# Mutating a minibinder against a bdelloid phosphatidylethanolamine-binding protein

Target, a phosphatidylethanolamine-binding protein from Bdelloidea: MINEISSDVSYLINQINEIINNKNILEIIYEDEKINGNNCLTKEQTQQKPTIKMSQHYQNNKYLTLIMIDPDAPSSDQPITGPFIHWMLTNFQENNEIDGLSICPYMGPGPRPGTGRHRYIFLLYESTEQIKEEKTFNDIPQRRKFPLMKFVSDNNLQLLDVTLFTVDAC

Starting binder, 64 residues: SNLNGYNMTEEERKEYYEDLYKDYKKVLAPKGMSIDEIFDQAIEDLSDDEKAVAFLKELRKELQ

Folding the sequences together gives this model.
């Protein structure tokens, strides 16, 4: 039996560090601000879902999955309920996000004051086959402690790109 | 108010919140926090989830 796969901050950070230095496939844009991994945005700037664009050099026939998470929930000091999933868009292809299925509808950042700096991480995955028969969910409990690594493994997803911004919850 | 629909049954939601409290206790009790302090922290952290807060307050009473 495979050991239980759990999402945790350390594992996620290792994946981010491996990818963010090597790829620029995913573009995320909020109100004309392009996300580059160093942006500090306000929750007001991020209440509506961003524009998603794929780099011109990305050309294949694979299916894409975009996941937005906050691993710093409820706070960066004690992220007991992390990762919190803010968005999951599945089964789209390059620059045709409208054809994707929003399994987990976009929920903008809303970190409670006093909880420190929150990282809002966009993970772009690819797969050779569509993700099949995913029930949609919007429930707060279902967003907490999202089992990212199990989802990735179960659906044979390969990480393509990562970007992020932060929100300071003072 | 909470914008989520009520997808979980009441029994599933109760079990979920009990497990979440157990996670808080698992992390915070070794740091020397009392049960009351752990409940205070969990209630504060989950304040955006009215059902979670209500459940935790009721669970606190039951453990008296």
């Amino acid at each position: 039996m495979i050991n239980e796969i759990s999402s945790d901050v350390s594992y996620l950070i290792n994946q981010i560090n491996e990818i963010i230095n090597n790829k620029n496939i995913l573009e995320i844009i909020y109100e004309d601000e392009k996300i580059n991994g160093n942006n500090c945005l306000t929750k007001e700037q991020t209440q509506q879902k961003p524009t998603i664009k794929m780099s011109q050099h990305y050309q294949n026939n694979k299916y894409l999955t975009l996941i937005m998470i906050d691993p710093d929930a409820p706070s960066s000091d004690q992220p007991i309920t992390g990762p919190f999933i803010h968005w999951m868009l599945t089964n789209f292809q390059e620059n045709n996000e409208i054809d994707g299925l929003s399994i987990c509808p976009y929920m903008g950042p809303g970190p409670r004051p006093g909880t420190g700096r929150h990282r809002y991480i966009f993970l772009l995955y690819e797969s050779t086959e569509q993700i099949k028969e995913e029930k949609t969910f919007n429930d707060i409990p279902q967003r907490r402690k999202f089992p990212l690594m199990k989802f990735v493994s179960d659906n044979n997803l390969q990480l393509l790109d990562v970007t992020l911004f932060t929100v300071d919850a003072c | 108010s909470n914008l989520n629909g009520y997808n979980m049954t009441e029994e599933e939601r109760k079990e979920y919140y009990e497990d979440l409290y157990k996670d808080y206790k698992k992390v915070l009790a070794p740091k020397g926090m009392s049960i009351d302090e752990i409940f205070d922290q969990a209630i504060e952290d989950l304040s955006d989830d009215e059902k979670a807060v209500a459940f935790l307050k009721e669970l606190r009473k039951e453990l008296q």

The site consisted mostly of target loops. The binder's first helix lay across target Ile80, Thr81 and Pro141, with polar contacts to target Gln78 and Lys145. Its second helix and the following loop presented acidic side chains to target Arg112 and Arg144.

All structures and outcomes here were computed, and none was tested by experiment. Mutations were made only in the binder, and target residues are labelled as such.

## Trial 1: p.Asn4Asp

Asn4, in the N-terminal loop, had no persistent contact with the target. With p.Asn4Asp, predicted affinity was essentially unchanged. The aspartate found no partner either, and the starting design remained the current lead.

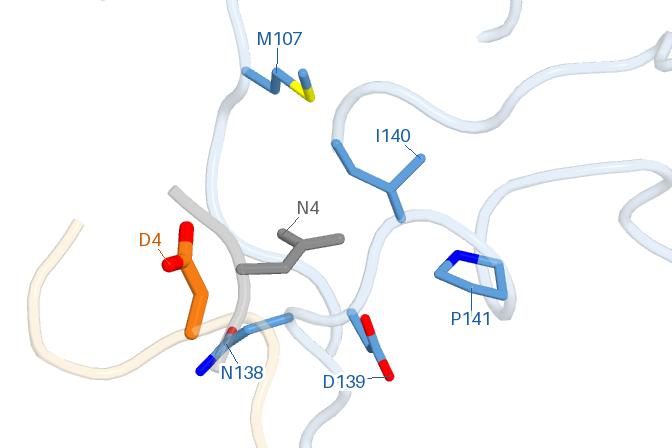
Binder p.Asn4Asp, with the old side chain gray, the new one orange, and target residues including Asn138, Asp139 and Pro141 blue. In every panel, a dashed line is a polar contact in that particular model; a bond that most other predictions lack is treated as absent in the text.

## Trial 2: p.Tyr24Met

The mutation p.Tyr24Met replaced a helix 1 ring that rested against target Ile80. Predicted affinity decreased sharply, and it was dropped. The variant could not be placed reliably on the target, suggesting that flexible methionine was a poor substitute for the broad, rigid ring.

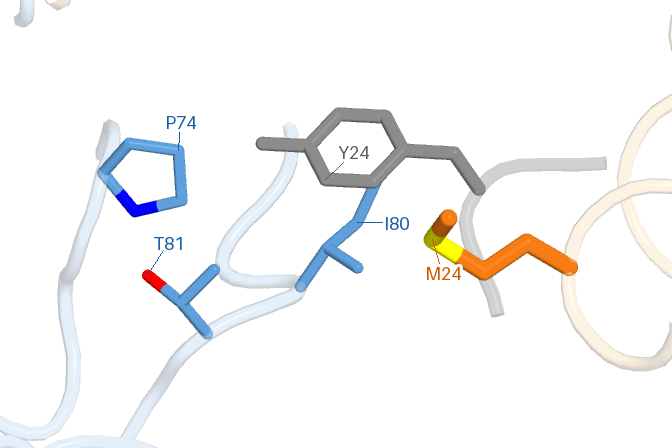
Binder p.Tyr24Met, overlaid on the earlier pose, with target Pro74, Ile80 and Thr81.

## Trial 3: p.Asp23Glu and p.Ser47Ala

Asp23 in helix 1 formed a salt bridge with target Lys145, while loop residue Ser47 grazed target Arg112. Together, p.Asp23Glu and p.Ser47Ala scored level with the current lead and were not kept. Ala47 made no lasting contact, but Glu23 preserved the bridge, which apparently tolerated either length of acid.

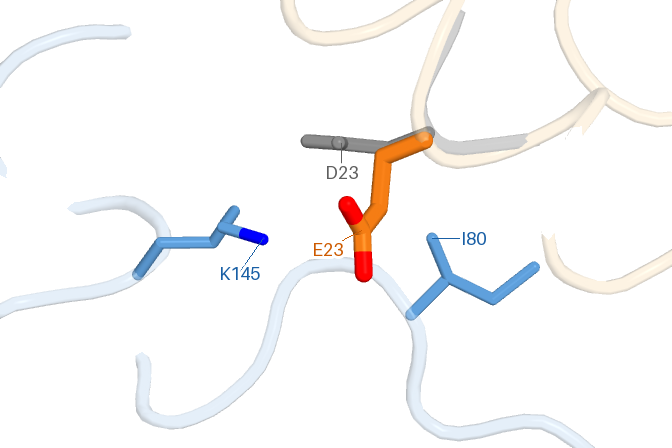
Binder p.Asp23Glu beside target Ile80 and Lys145.

## Trial 4: p.Asp45Asn

In helix 2, Asp45 sat against target Pro74 and paired with target Arg112. Its neutral counterpart, introduced by p.Asp45Asn, was predicted to impair binding and was discarded. No dependable pose emerged. Because the amide was nearly the same size as the acid, loss of charge was the likely cause.

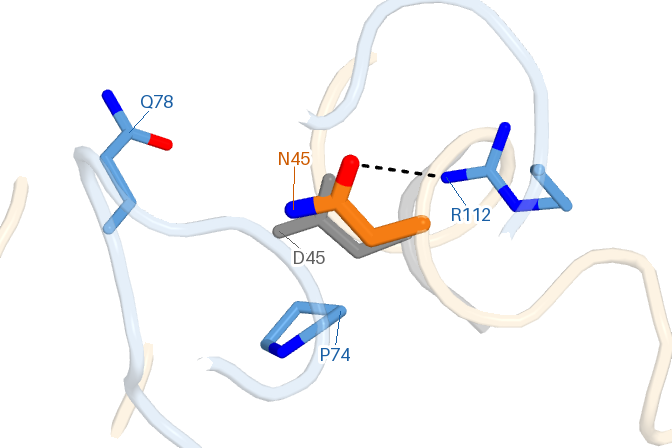
Binder p.Asp45Asn with target Pro74, Gln78 and Arg112.

## Trial 5: p.Glu44Leu and p.Ala54Glu

Here p.Glu44Leu removed a helix 2 acid that lay along target Arg112 in a salt bridge, and p.Ala54Glu altered a helix 3 position with no regular contact. Predicted affinity increased, making this the current lead.

The binder shifted, with Leu44 packing against target Arg112 and hydrogen-bonding to it through the backbone, while Glu54 stayed unengaged. Leucine may have suited the arginine's aliphatic stem, with Asp45 still available to match its charge, but neither mutation was tried alone.

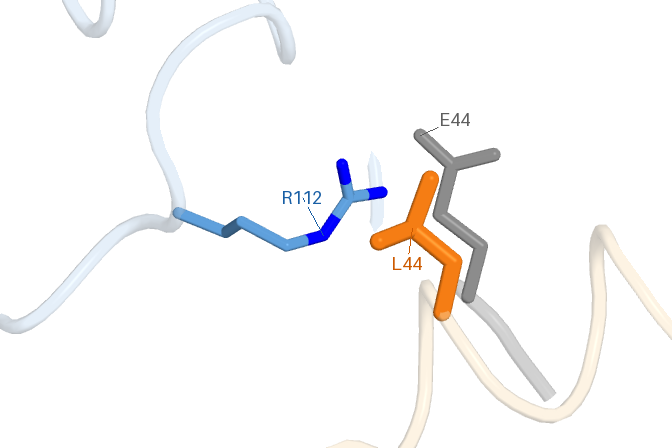
Binder p.Glu44Leu next to target Arg112.

## Trial 6: p.Lys25Tyr

Lys25 in helix 1 had no stable target partner. Predicted binding held steady after p.Lys25Tyr, which was not retained. The tyrosine also made no sustained contact, so its aromatic surface presumably went unused.

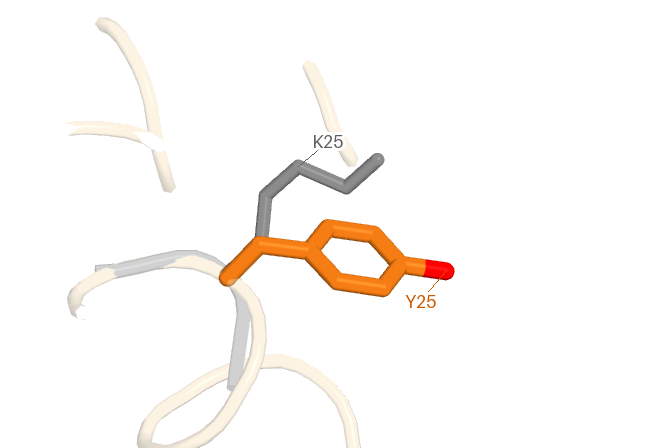
Binder p.Lys25Tyr, with no target residue near enough to draw.

## Trial 7: p.Leu28Pro and p.Leu44Val

Two leucines changed in p.Leu28Pro and p.Leu44Val: the first brushed target Gln78, and the second engaged target Arg112. The variant scored far below the current lead and was set aside. Its placement was uncertain. Proline, lacking a backbone amide hydrogen, may have distorted helix 1, although the shorter, beta-branched valine could also have hurt helix 2.

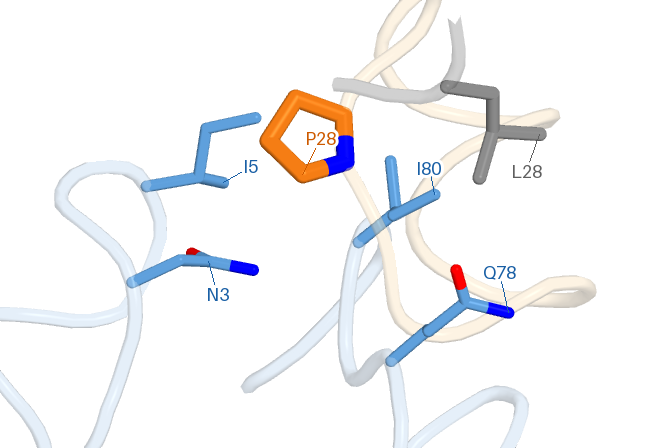
Binder p.Leu28Pro, overlaid on the earlier pose, with target Asn3, Ile5, Gln78 and Ile80.

## Trial 8: p.Ala42Met

Ala42 in helix 2 made no consistent target contact. Enlarging it through p.Ala42Met was predicted to boost binding, and the variant became the current lead.

Met42 did not engage the target either. Elsewhere, Tyr16 gained a hydrogen bond to target Arg144, while that arginine lost its salt bridge with Asp48 and its packing with Asp49. Tyr17 also stopped packing against target Pro141. These contacts did not explain the gain, though altered packing within the binder was one possibility.

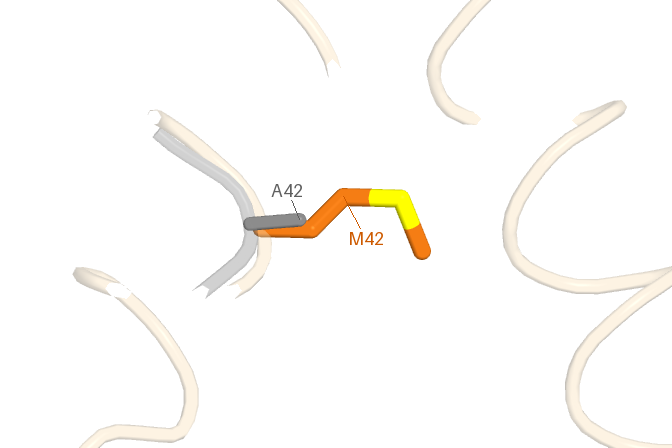
Binder p.Ala42Met, with no target residue within drawing range.

## Trial 9: p.Tyr16Ala

Tyr16 in helix 1 leaned on target Pro141 and hydrogen-bonded to both its backbone and target Arg144. Truncation by p.Tyr16Ala was predicted to improve binding and was carried forward.

Ala16 only skimmed the proline, but the N-terminal loop gained contacts. Tyr6 made a backbone-to-backbone hydrogen bond with target Thr136, and Met8 met target Asp139 through packing and a backbone hydrogen bond. The bulky ring had perhaps kept this loop from settling, at a cost greater than its own contacts were worth.

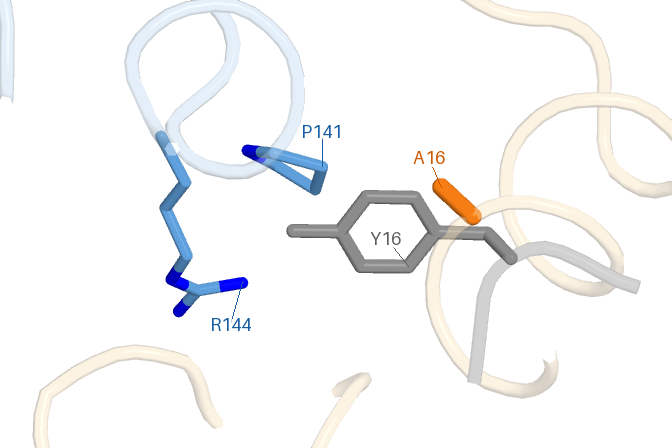
Binder p.Tyr16Ala with target Pro141 and Arg144.

## Trial 10: p.Lys26Arg and p.Val27Ile

In helix 1, Lys26 lightly touched target Met1, and Val27 nestled against target Ile2 and Ile80. Combining p.Lys26Arg with p.Val27Ile made little difference to predicted affinity, so the current lead stood. Arg26 had no lasting partner, while Ile27 kept target Ile80 and traded target Ile2 for Ile5, apparently an even hydrophobic exchange.

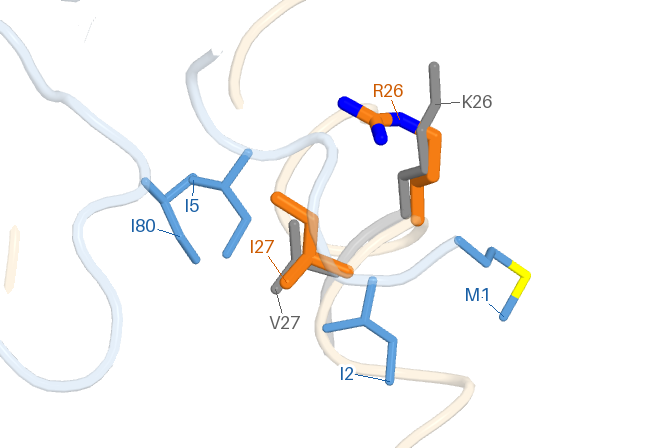
Binder p.Val27Ile and p.Lys26Arg with target Met1, Ile2, Ile5 and Ile80.

## Trial 11: p.Met8His and p.Leu46Val

Loop residue Met8 lay against target Asp139, Pro141 and Gln142, and Leu46 in helix 2 against target Arg144. The pair p.Met8His and p.Leu46Val was predicted to diminish binding greatly and was rejected.

His8 hydrogen-bonded to target Asp139 and touched target Gln142 but lost the proline, while Val46 scarcely reached the arginine. Packing also disappeared between Leu20 and target Thr81, and between Asp49 and target Arg144. Reduced nonpolar contact was a plausible cause, though either mutation could have been responsible.

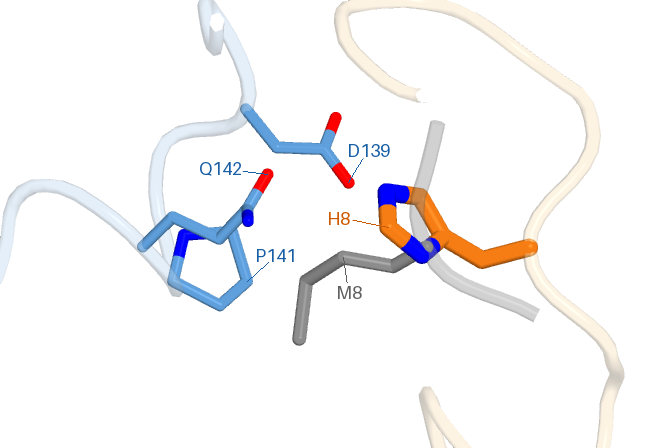
Binder p.Met8His among target Asp139, Pro141 and Gln142.

## Trial 12: p.Asp45Val and p.Asp49Trp

Asp45 bridged to target Arg112, while loop residue Asp49 bridged to target Arg144 and packed against it and target Ile140. With p.Asp45Val and p.Asp49Trp, predicted affinity decreased steeply, and both were abandoned. No trustworthy pose resulted, probably because both arginines lost a charge partner, although tryptophan's bulk may have contributed.

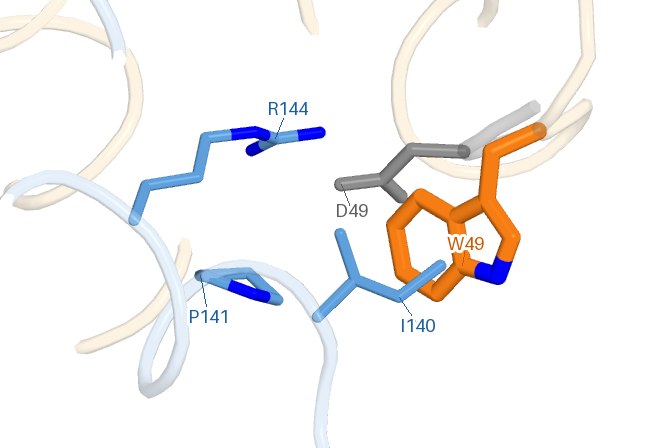
Binder p.Asp49Trp, overlaid on the earlier pose, with target Ile140, Pro141 and Arg144.

## Trial 13: p.Asn4Val and p.Asp48Thr

By now Asn4 made a backbone hydrogen bond to target Thr136, whereas loop residue Asp48 only grazed target Ile140 and Arg144. The variant carrying p.Asn4Val and p.Asp48Thr scored far below the current lead and was not adopted.

The pose moved, leaving Val4 in marginal contact with target Thr136 and Thr48 without a partner. Ala16 gained packing with target Pro141, and Asp23 a bridge to target Arg144, but Tyr6 and Met8 lost their backbone hydrogen bonds and Met8 left the proline. Loosening of the N-terminal loop seemed a likely cost, though it could not be assigned to one mutation.

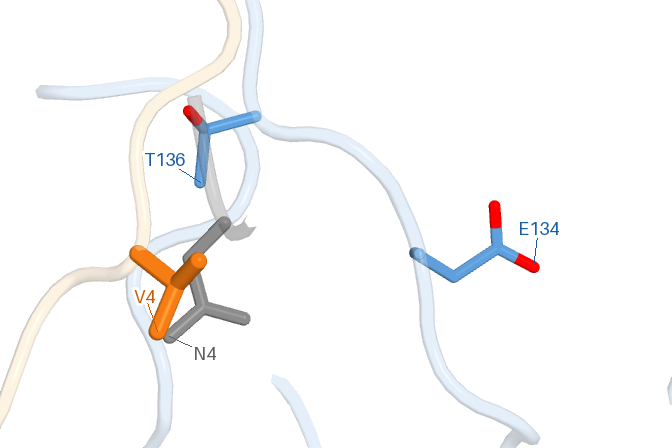
Binder p.Asn4Val near target Glu134 and Thr136.

## Trial 14: p.Ala16Gly and p.Leu28Arg

Both p.Ala16Gly and p.Leu28Arg fell in helix 1, where Ala16 just reached target Pro141 and Leu28 now rested on target Ile80. They were predicted to impair binding and were left behind. Gly16 had no stable contact, Arg28 lay against target Gln78 instead, and Met8 lost its packing with target Asp139. Glycine may have weakened the helix, or arginine may have sacrificed useful hydrophobic contact.

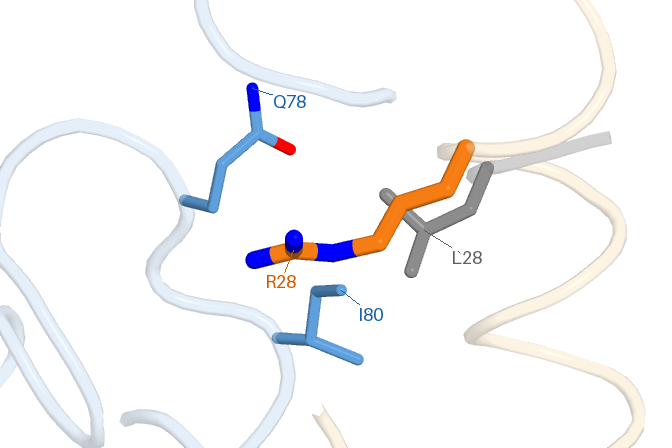
Binder p.Leu28Arg with target Gln78 and Ile80.

## Trial 15: p.Asp49Leu

The single mutation p.Asp49Leu removed the acid that touched target Ile140 and paired with target Arg144. A large decrease in predicted affinity followed, so Asp49 stayed. The complex was poorly defined, as in the tryptophan-bearing variant, suggesting that hydrophobic surface could not replace the salt bridge or perhaps aspartate's fit to the loop.

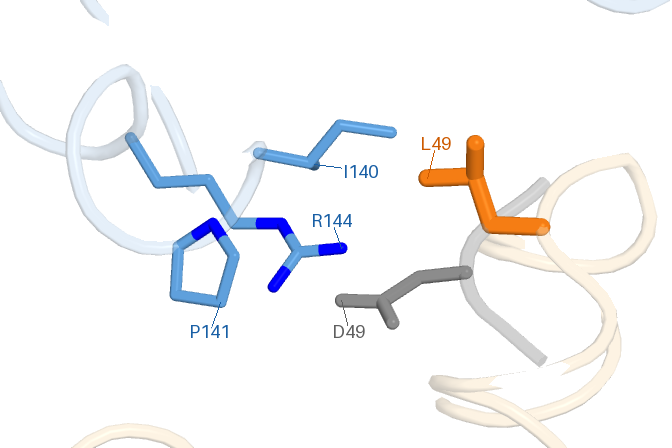
Binder p.Asp49Leu, overlaid on the earlier pose, with target Ile140, Pro141 and Arg144.

## Trial 16: p.Asp45Leu

Asp45 still contacted target Pro74 and Arg112 when p.Asp45Leu was tried. The mutation was predicted to diminish binding severely, and the current lead was retained. Again no reliable pose was found. Leucine, like asparagine and valine, lacked the negative charge that this position appeared to need.

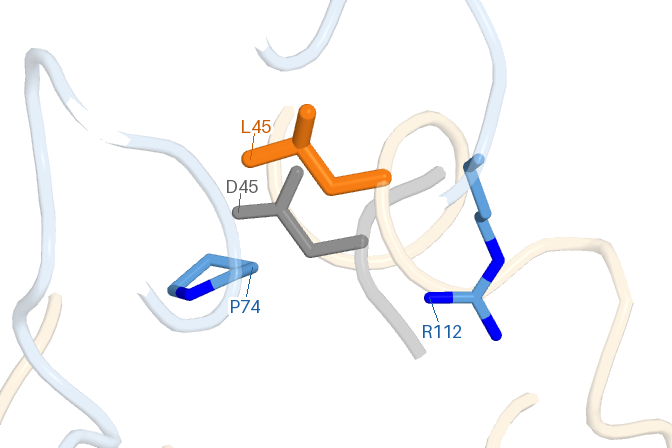
Binder p.Asp45Leu beside target Pro74 and Arg112.

## The best design and what the predictions favored

Best design: SNLNGYNMTEEERKEAYEDLYKDYKKVLAPKGMSIDEIFDQMILDLSDDEKAVEFLKELRKELQ

It carried p.Tyr16Ala, p.Ala42Met, p.Glu44Leu and p.Ala54Glu, scored far above the start, and had a confidently predicted interface.

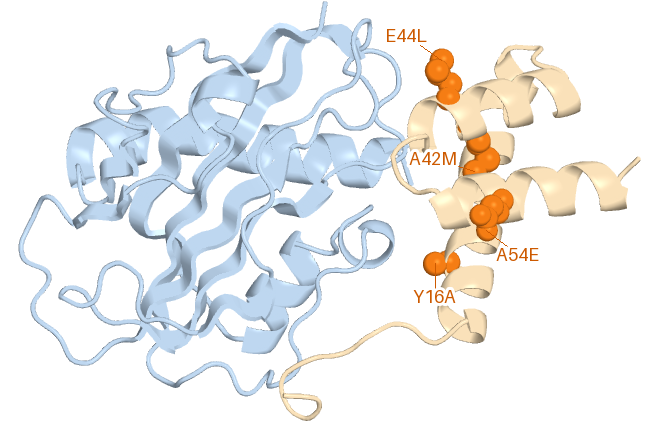
The final complex, with the target pale blue, the binder pale orange, and side chains differing from the start as orange spheres.

The predictions favored aspartates at binder positions 45 and 49, facing target Arg112 and Arg144, with Leu44 and Leu46 packed alongside those same arginines. Either acid appeared acceptable at position 23, opposite target Lys145. Around target Ile80, the favored arrangement was a nonpolar cluster of Tyr24, Leu28 and valine or isoleucine at 27, flanked by Leu20 on target Thr81 and Lys31 hydrogen-bonded to target Gln78.

Alanine was preferred to tyrosine at 16, apparently letting Asn4, Tyr6 and Met8 make backbone hydrogen bonds to target Thr136 and Asp139. Arg13 also paired with that aspartate, while Met8 and Tyr17 covered target Pro141. Methionine was favored at 42 despite having no steady contact.

The clearest changes to avoid, on these predictions, were removing the charge at 45 or 49 and exchanging the ring at 24 for methionine. Proline or glycine in helix 1, valine at 44 or 46, and disturbance of the docked N-terminal loop also looked unfavorable, though that evidence came only from paired mutations.